# Mutating a nanobody against a staphylococcal BRO-N domain protein

Our target was a BRO-N domain-containing protein from Staphylococcus.

Target sequence: MIKQIFNDKEIRFIEKEDEYWAVAGDVAKVLGYSHTPHMTRLLDESEKAVHNVVTVKGKQNAVIILEIGIYEAIWNSRRDEAQEF

Starting nanobody, numbered sequentially: QVQLQESGGGLVQSGGSLRLSCAASRNNGELLVAGWYRQAPGNQRELVASIFRGGKINYVDSVKGRFTISRDIAENTVYLQMNSLNPEDTAVYYCKGFFKHAGDFDFYWGKGTQVTVSS

The predicted pose of the binder on its target:
């Protein structure tokens, strides 16, 4: 599991089947979505999966999204804005 | 730095058609997402249509069935075919692109092209 820092927030990445996936909840926090499903409902089912992620509280199932799903989420989070990211 | 340049705007009568083009120059990255926005006088800029790598397309409800967004990957160009135009479509139309470069990601805006639809 790889961790990256964006805007002082951590995004967890998981390698699965030779692809990198991000924990959806982490992306949603970075992008300012109040609820992760508001972000993920806009993504194709092929861009989402459920994966067991290890936390300090033990193993938990989490929604993960493909790298391209991150780009879609970024785009969707700024779709109504007229300014640079 | 990527530069986006729109073309194809102009004056057209109600019911007419226009095709907008957005070409990227000085591009050393991959276009992940592109979209068309418009801004009418006194209004905020609004998304009209977007197209993602892989072909996923979104439209705002007011243009569905009349506008078609597309891209030419080889020419790195994005198009907006605008049919059945009405005066409410009058606006400056802007292209926006989200690019992946080596080690970085950036958004770029074009300078806009005026579309005027007369009654």
């Amino acid at each position: 599991m790889i961790k990256q820092i964006f805007n002082d927030k951590e995004i967890r990445f998981i390698e699965k089947e030779d692809e990198y996936w991000a924990v959806a909840g982490d992306v949603a926090k970075v992008l300012g979505y109040s609820h992760t499903p508001h972000m993920t409902r806009l993504l194709d089912e092929s861009e989402k999966a459920v994966h067991n992620v290890v936390t300090v509280k033990g193993k938990q199932n989490a929604v993960i999204i493909l790298e391209i799903g991150i780009y879609e989420a970024i785009w969707n989070s700024r779709r109504d804005e007229a300014q640079e990211f | 730095q990527v530069q986006l340049q729109e073309s194809g705007g102009g004056l057209v009568q109600s019911g007419g058609s226009l095709r907008l083009s957005c070409a990227a120059s000085r591009n050393n990255g991959e276009l992940l997402v592109a979209g068309w926005y418009r801004q009418a006088p006194g209004n905020q800029r609004e998304l009209v249509a977007s197209i993602f790598r892989g072909g996923k397309i979104n439209y705002v409800d007011s243009v569905k069935g009349r506008f078609t967004i597309s891209r030419d990957i080889a020419e790195n160009t994005v198009y907006l075919q605008m049919n059945s135009l009405n005066p409410e479509d009058t606006a400056v139309y802007y292209c926006k692109g989200f690019f992946k470069h080596a080690g970085d990601f950036d958004f770029y805006w074009g300078k806009g092209t005026q579309v005027t639809v007369s009654s």

Every structure and every shift in binding was computed, and none was checked by experiment.

## Trial 1: Ala34Ser, Gly35Ser, Phe98Glu, Phe105Leu

In the binder's CDR3, Phe98 lay against target Tyr71, Ile74 and Trp75, and Phe105 shared that tyrosine. Binder Ala34 and Gly35 grazed the tryptophan.

Predicted affinity trailed that of the incumbent, our starting design. No reliable pose emerged, but putting a charge against that hydrophobic patch was plausibly costly.

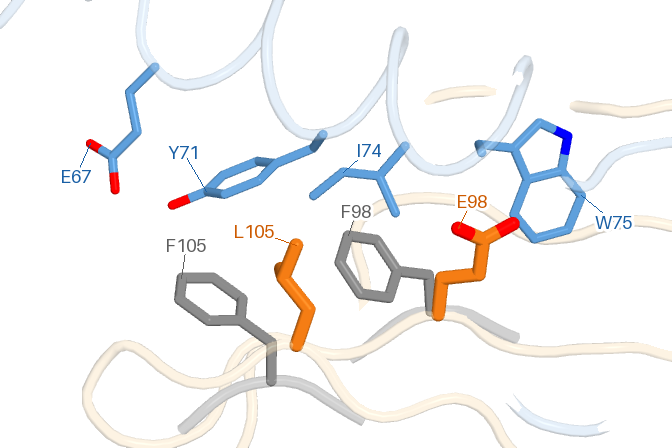
Phe98Glu and Phe105Leu are overlaid on the earlier pose near target Tyr71 and Trp75, with old side chains gray, new ones orange and target residues blue. In every panel, a dashed line is a polar contact in that particular model; the discussion ignores those that don't recur across predictions.

## Trial 2: Phe52Tyr, Arg53Tyr, Lys56Arg, Phe98Leu

In CDR2, Phe52 touched target Glu72 and Trp75, Arg53 met target Ile68, and Lys56 formed salt bridges with target Asp44 and Glu72. Phe98 covered the hydrophobic patch.

The predicted verdict was a large gain, making this the incumbent. Tyr52 added hydrogen bonds to target Asn76 and Arg79, Arg56 bridged target Glu47 and Glu72, and Tyr53 reached target Tyr71, which Leu98 released. The new polar contacts may have helped, though no mutation was tested alone.

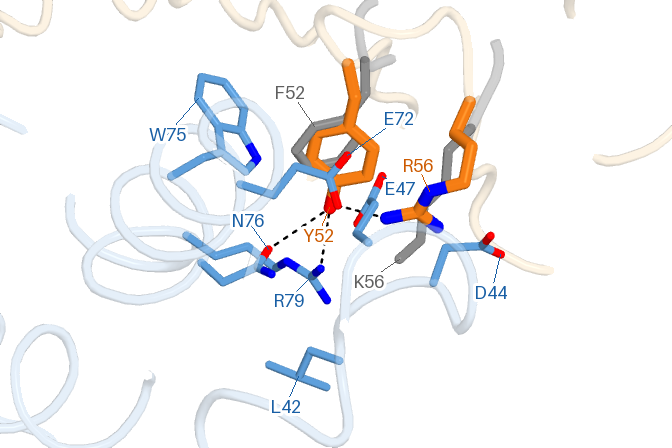
Lys56Arg and Phe52Tyr appear with target Glu47, Glu72, Asn76 and Arg79.

## Trial 3: Leu98Met, Phe107Tyr

Both CDR3 residues rested on target Ile74 and Trp75, and Phe107 also met target Arg78.

Once mutated, the binder was expected to grip more loosely than the incumbent. Met98 added target Tyr71, but Tyr107 kept only the tryptophan. That lost packing may have outweighed the additions.

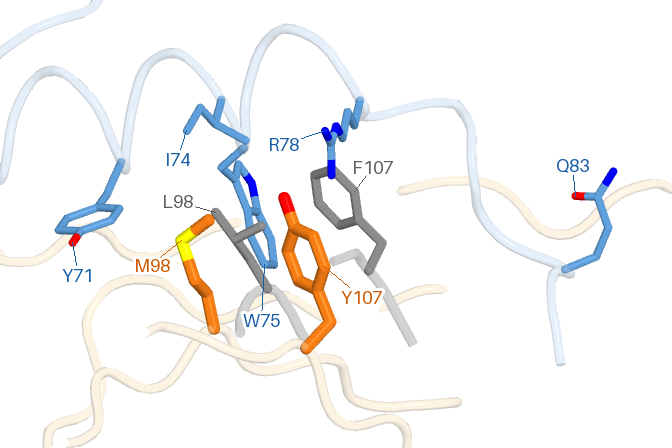
Leu98Met and Phe107Tyr appear with target Tyr71, Ile74, Trp75 and Arg78.

## Trial 4: Leu32Met, Ser50Trp

Leu32 in CDR1 touched target Tyr71, and Ser50 in CDR2 touched target Trp75.

The pair's predicted affinity exceeded the incumbent's, and both were carried forward. Met32 kept its partner, while Trp50 spanned target Trp75 and Arg79. A broad indole suits both aromatic and arginine neighbors, which could explain the gain.

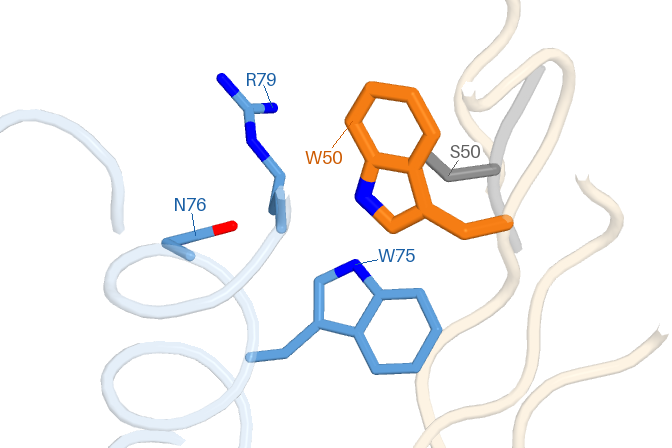
Ser50Trp appears with target Trp75, Asn76 and Arg79.

## Trial 5: Tyr53Leu, Lys100Leu

Tyr53 leaned on target Ile68. Lys100 in CDR3 paired with target Glu67 and lay along target Tyr71.

The computed verdict was a loss. Leu100 retained the tyrosine contact but could form no salt bridge, and Leu53 only brushed the isoleucine. Either could have mattered.

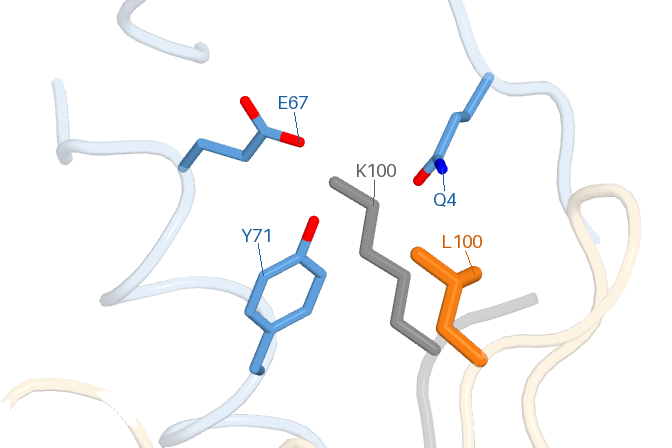
Lys100Leu appears with target Glu67 and Tyr71.

## Trial 6: Ala34Tyr, Tyr53Val, Gly54Pro, Gly103Ala

Tyr53 met target Ile68. The others made glancing contacts: Ala34 with target Trp75, Gly54 with target Ile68, and Gly103 with target Ile5 and Phe6.

With these mutations, the modelled grip was looser than the incumbent's. Tyr34 gained nothing, and the other three had no stable contact. Replacing glycines may also have strained the loops.

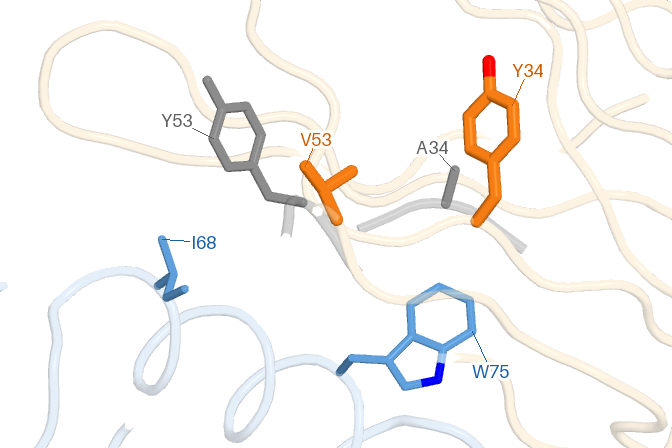
Tyr53Val and Ala34Tyr appear with target Ile68 and Trp75.

## Trial 7: Trp50Glu, Tyr52Phe, Tyr53Gln, Phe105Ser

Trp50 covered target Trp75 and Arg79, Tyr52 hydrogen-bonded to target Asn76, and Tyr53 met target Ile68. Phe105 now touched target Phe6, Ile74 and Arg78.

Predicted affinity fell below the incumbent's. Glu50 gained a salt bridge to target Arg79, but Phe52 lost the hydrogen bond and Ser105 touched only target Tyr71. Apparently the new charge pair could not repay the losses.

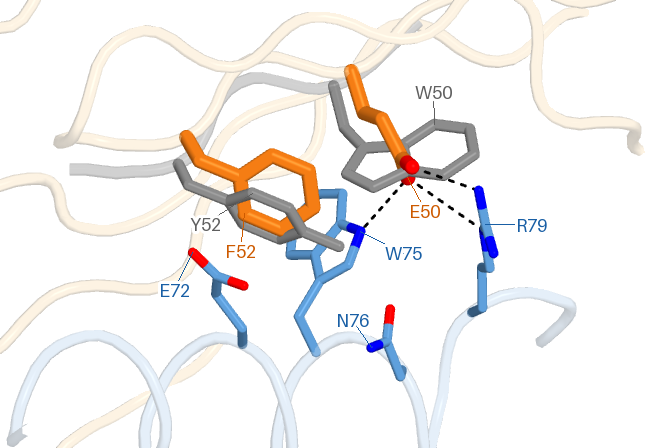
Trp50Glu and Tyr52Phe appear with target Trp75, Asn76 and Arg79.

## Trial 8: Trp50Met, Leu98Tyr

Both residues contacted target Trp75, and Leu98 also touched target Tyr71 and Ile74.

The predicted verdict was a large loss. Without a dependable pose, we could only suspect that methionine covered less surface or that tyrosine's hydroxyl fitted poorly.

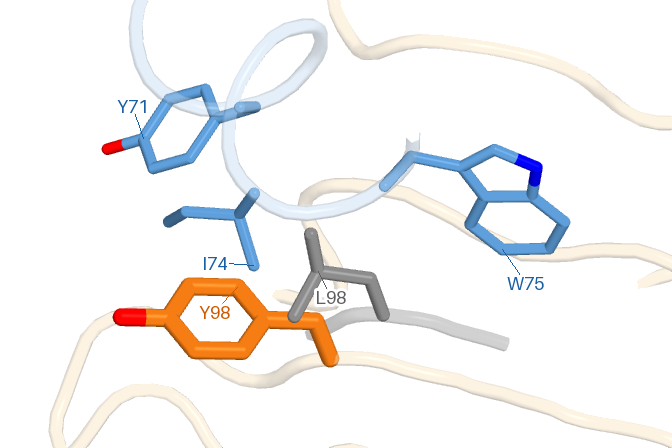
Leu98Tyr appears with target Tyr71, Ile74 and Trp75.

## Trial 9: Gly35Val, Trp50Asp, Lys96Asp, Gly103Gln

Trp50 and CDR3's Lys96 pressed against target Trp75, and the lysine hydrogen-bonded to the backbone of target Arg78. Both glycines merely skimmed the target.

So altered, the binder was predicted to grip far more loosely and could not be placed reliably. Two short carboxylates probably made poor neighbors for the target's tryptophan.

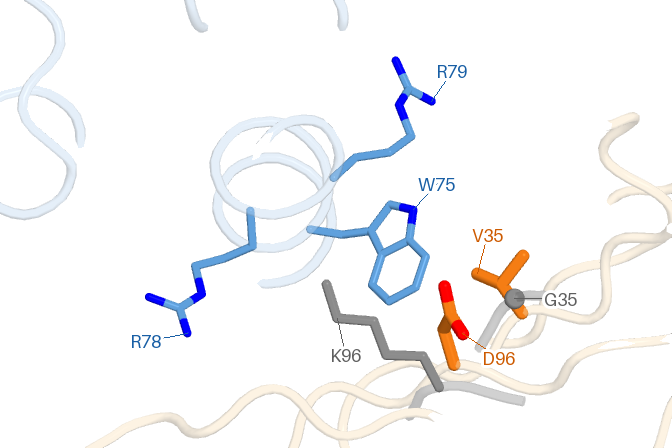
Lys96Asp and Gly35Val appear with target Trp75, Arg78 and Arg79.

## Trial 10: Arg56Lys, Lys100Ile, Gly103Asp, Phe107Tyr

Arg56 bridged target Glu47 and Glu72, and Lys100 bridged target Glu67. Gly103 skimmed target Ile5 and Phe6, while Phe107 covered target Ile74, Trp75 and Arg78.

Computed affinity trailed the incumbent's by a wide margin. Lys56 and Tyr107 kept those partners, but Ile100 lost its salt bridge and binder Tyr52 its hydrogen bond. Those losses, and Asp103's added charge against an acidic target, were plausible causes.

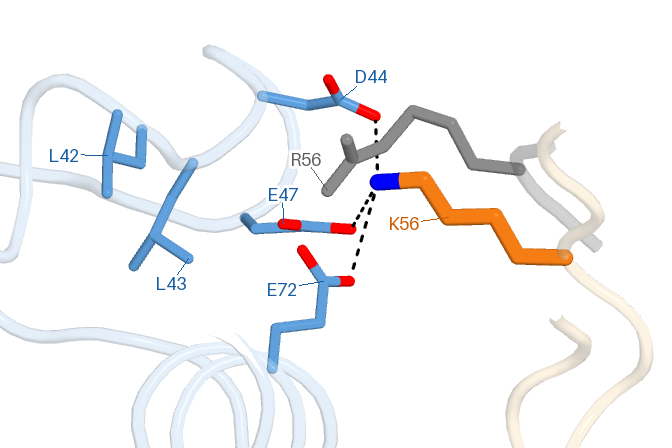
Arg56Lys appears with target Asp44, Glu47 and Glu72.

## Trial 11: Gly35Gln, Tyr52Trp, Asp104Phe, Phe107Trp

Tyr52 engaged target Glu72 and Asn76, and Phe107 sat on the hydrophobic patch. Gly35 and Asp104 grazed target Trp75 and Tyr71, respectively.

The modelled verdict was a large loss. Every replacement was bigger, suggesting crowding, but there was no trustworthy pose to check.

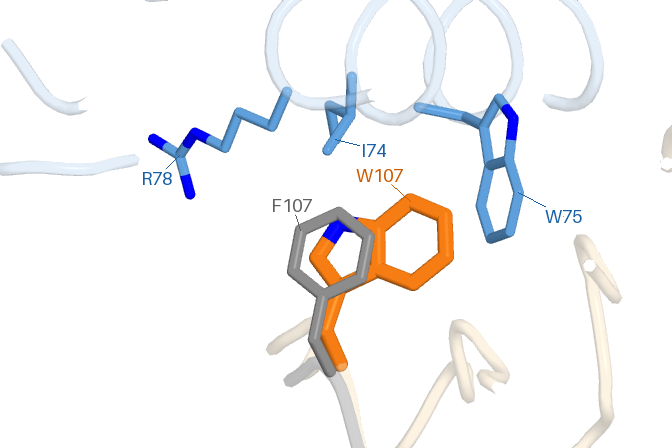
Phe107Trp is overlaid on the earlier pose beside target Ile74, Trp75 and Arg78.

## Trial 12: Asn28Asp, Phe105Ile

Asn28 in CDR1 had no lasting contact, while Phe105 touched target Phe6, Ile74 and Arg78.

After both mutations, the expected grip about matched that of the incumbent, which stayed. Asp28 remained unengaged, and Ile105 settled against target Tyr71 and Ile74. Another hydrophobic side chain seemed tolerable here.

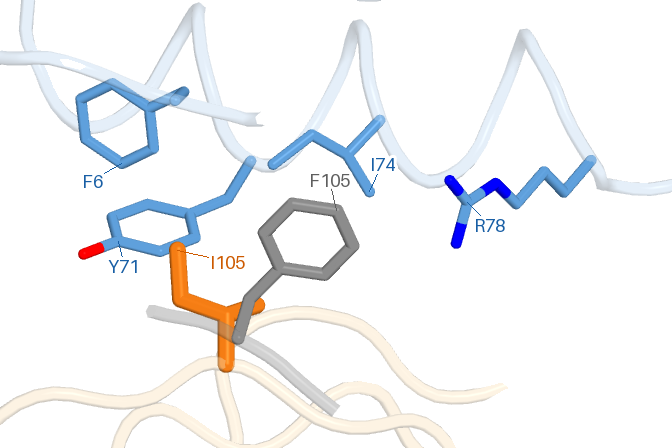
Phe105Ile appears with target Phe6, Tyr71, Ile74 and Arg78.

## Trial 13: Gly54Asp, Leu98Ile

Gly54 brushed target Ile68, and Leu98 contacted target Tyr71, Ile74 and Trp75.

Predicted affinity fell far short of the incumbent's. Ile98 kept its partners and Asp54 rested on target Ile68, so their own contacts did not explain it. Knock-on changes might have: binder Tyr52 lost its hydrogen bond, and binder Phe107 left target Trp75.

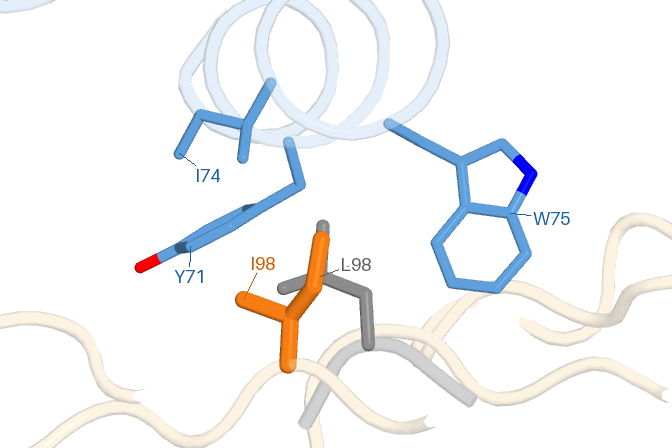
Leu98Ile appears with target Tyr71, Ile74 and Trp75.

## Trial 14: Gly54Ser, Asp106Ser

Gly54 again began by brushing target Ile68, while Asp106 in CDR3 had no stable partner.

The predicted verdict was a gain, giving us a new incumbent. Ser54 only grazed target Glu47, Ile68 and Glu72, and Ser106 stayed unengaged. The contacts offered little explanation, though shedding a negative charge may have suited this acidic target.

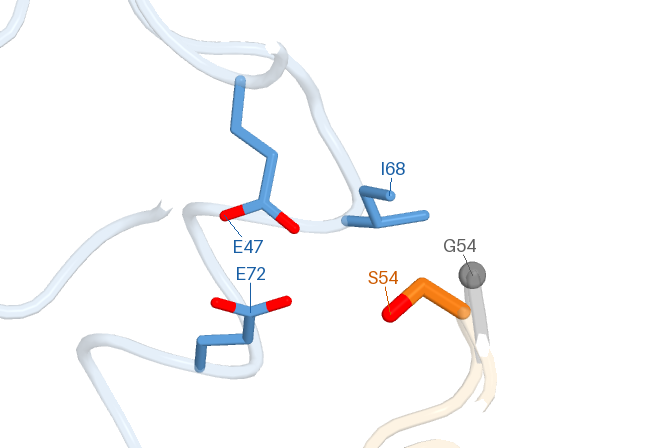
Gly54Ser appears with target Glu47, Ile68 and Glu72.

## Trial 15: Met32Thr, Tyr52Ile, Tyr53Arg, Asp104Glu

Met32 touched target Tyr71, and Tyr52 engaged target Glu72 and Asn76. Tyr53 and Asp104 now skimmed target Ile68 and Gln4, respectively.

Once these were made, the predicted grip was far looser. Thr32 and Arg53 both met target Tyr71, but Glu104 held nothing and Ile52 scarcely reached the target. Losing Tyr52's ring and hydroxyl likely contributed.

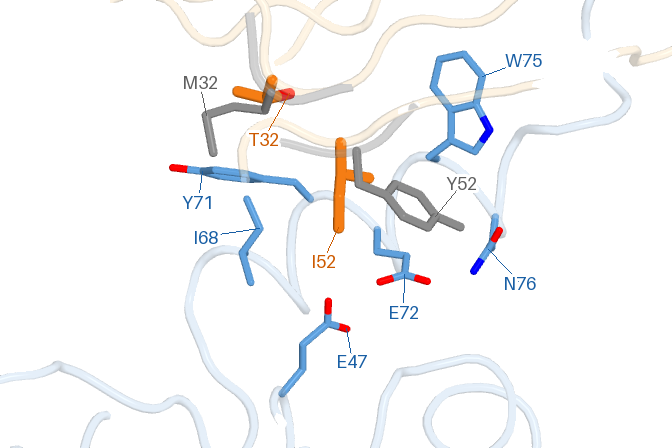
Tyr52Ile and Met32Thr appear with target Tyr71, Glu72 and Asn76.

## Trial 16: Arg56Pro, Phe107Leu

Arg56 lay against target Asp44 and bridged target Glu47 and Glu72. Phe107 covered target Ile74, Trp75 and Arg78.

Modelled affinity lagged far behind the incumbent's. The pose shifted, Pro56 met only target Ile68, and Leu107 lost target Ile74. Removing the salt bridges and constraining the backbone may have unseated CDR2.

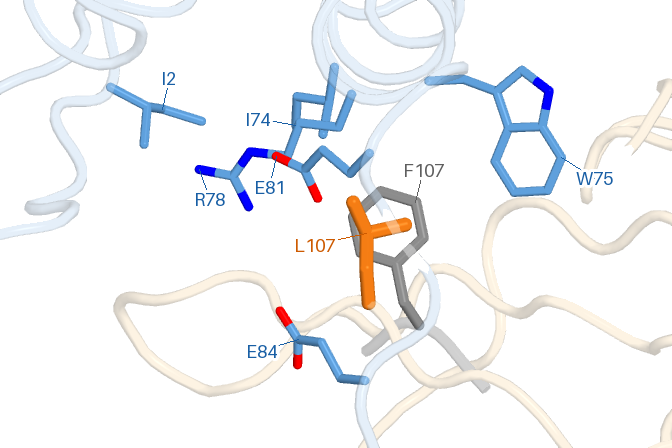
Phe107Leu appears with target Ile74, Trp75 and Arg78.

## The final design and what the predictions favored

The best design came from trial 14 and was predicted to bind far better than the start. It carried Leu32Met, Ser50Trp, Phe52Tyr, Arg53Tyr, Gly54Ser, Lys56Arg, Phe98Leu and Asp106Ser.

Final sequence: QVQLQESGGGLVQSGGSLRLSCAASRNNGELMVAGWYRQAPGNQRELVAWIYYSGRINYVDSVKGRFTISRDIAENTVYLQMNSLNPEDTAVYYCKGLFKHAGDFSFYWGKGTQVTVSS

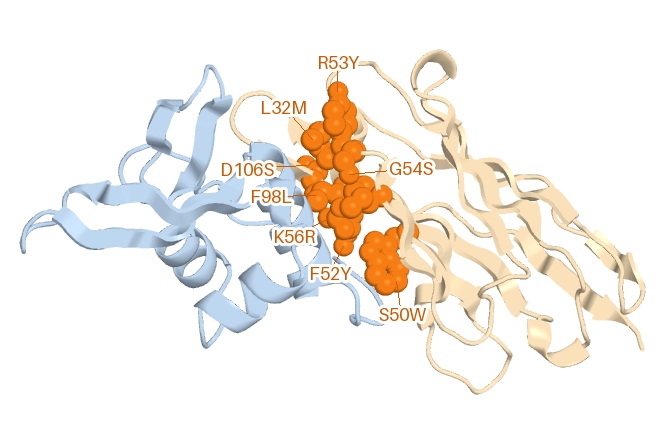
The final complex shows the target in pale blue, the binder in pale orange and the mutated side chains as orange spheres.

So what did this target want? Mutations always came in groups, so each preference remained an inference.

The predictions favored hydrophobic cover for the target helix bearing Tyr71, Ile74 and Trp75. The binder supplied it through aromatic Tyr37, Trp50 and Phe107, aliphatic Met32, Val33 and Leu98, and phenylalanine or isoleucine at 105.

Around that core, they favored long, positive binder side chains: Arg56 for target Glu47 and Glu72, and Lys100 for target Glu67. They also favored hydrogen bonds from binder Tyr52 to target Asn76, and from binder Tyr37 and Lys96 to the target backbone.

They argued against putting acids in the core, removing those salt bridges or Tyr52's hydroxyl, and enlarging several interface residues at once. Even conservative replacements for binder Leu98 and Phe107 appeared only in designs predicted to bind more weakly.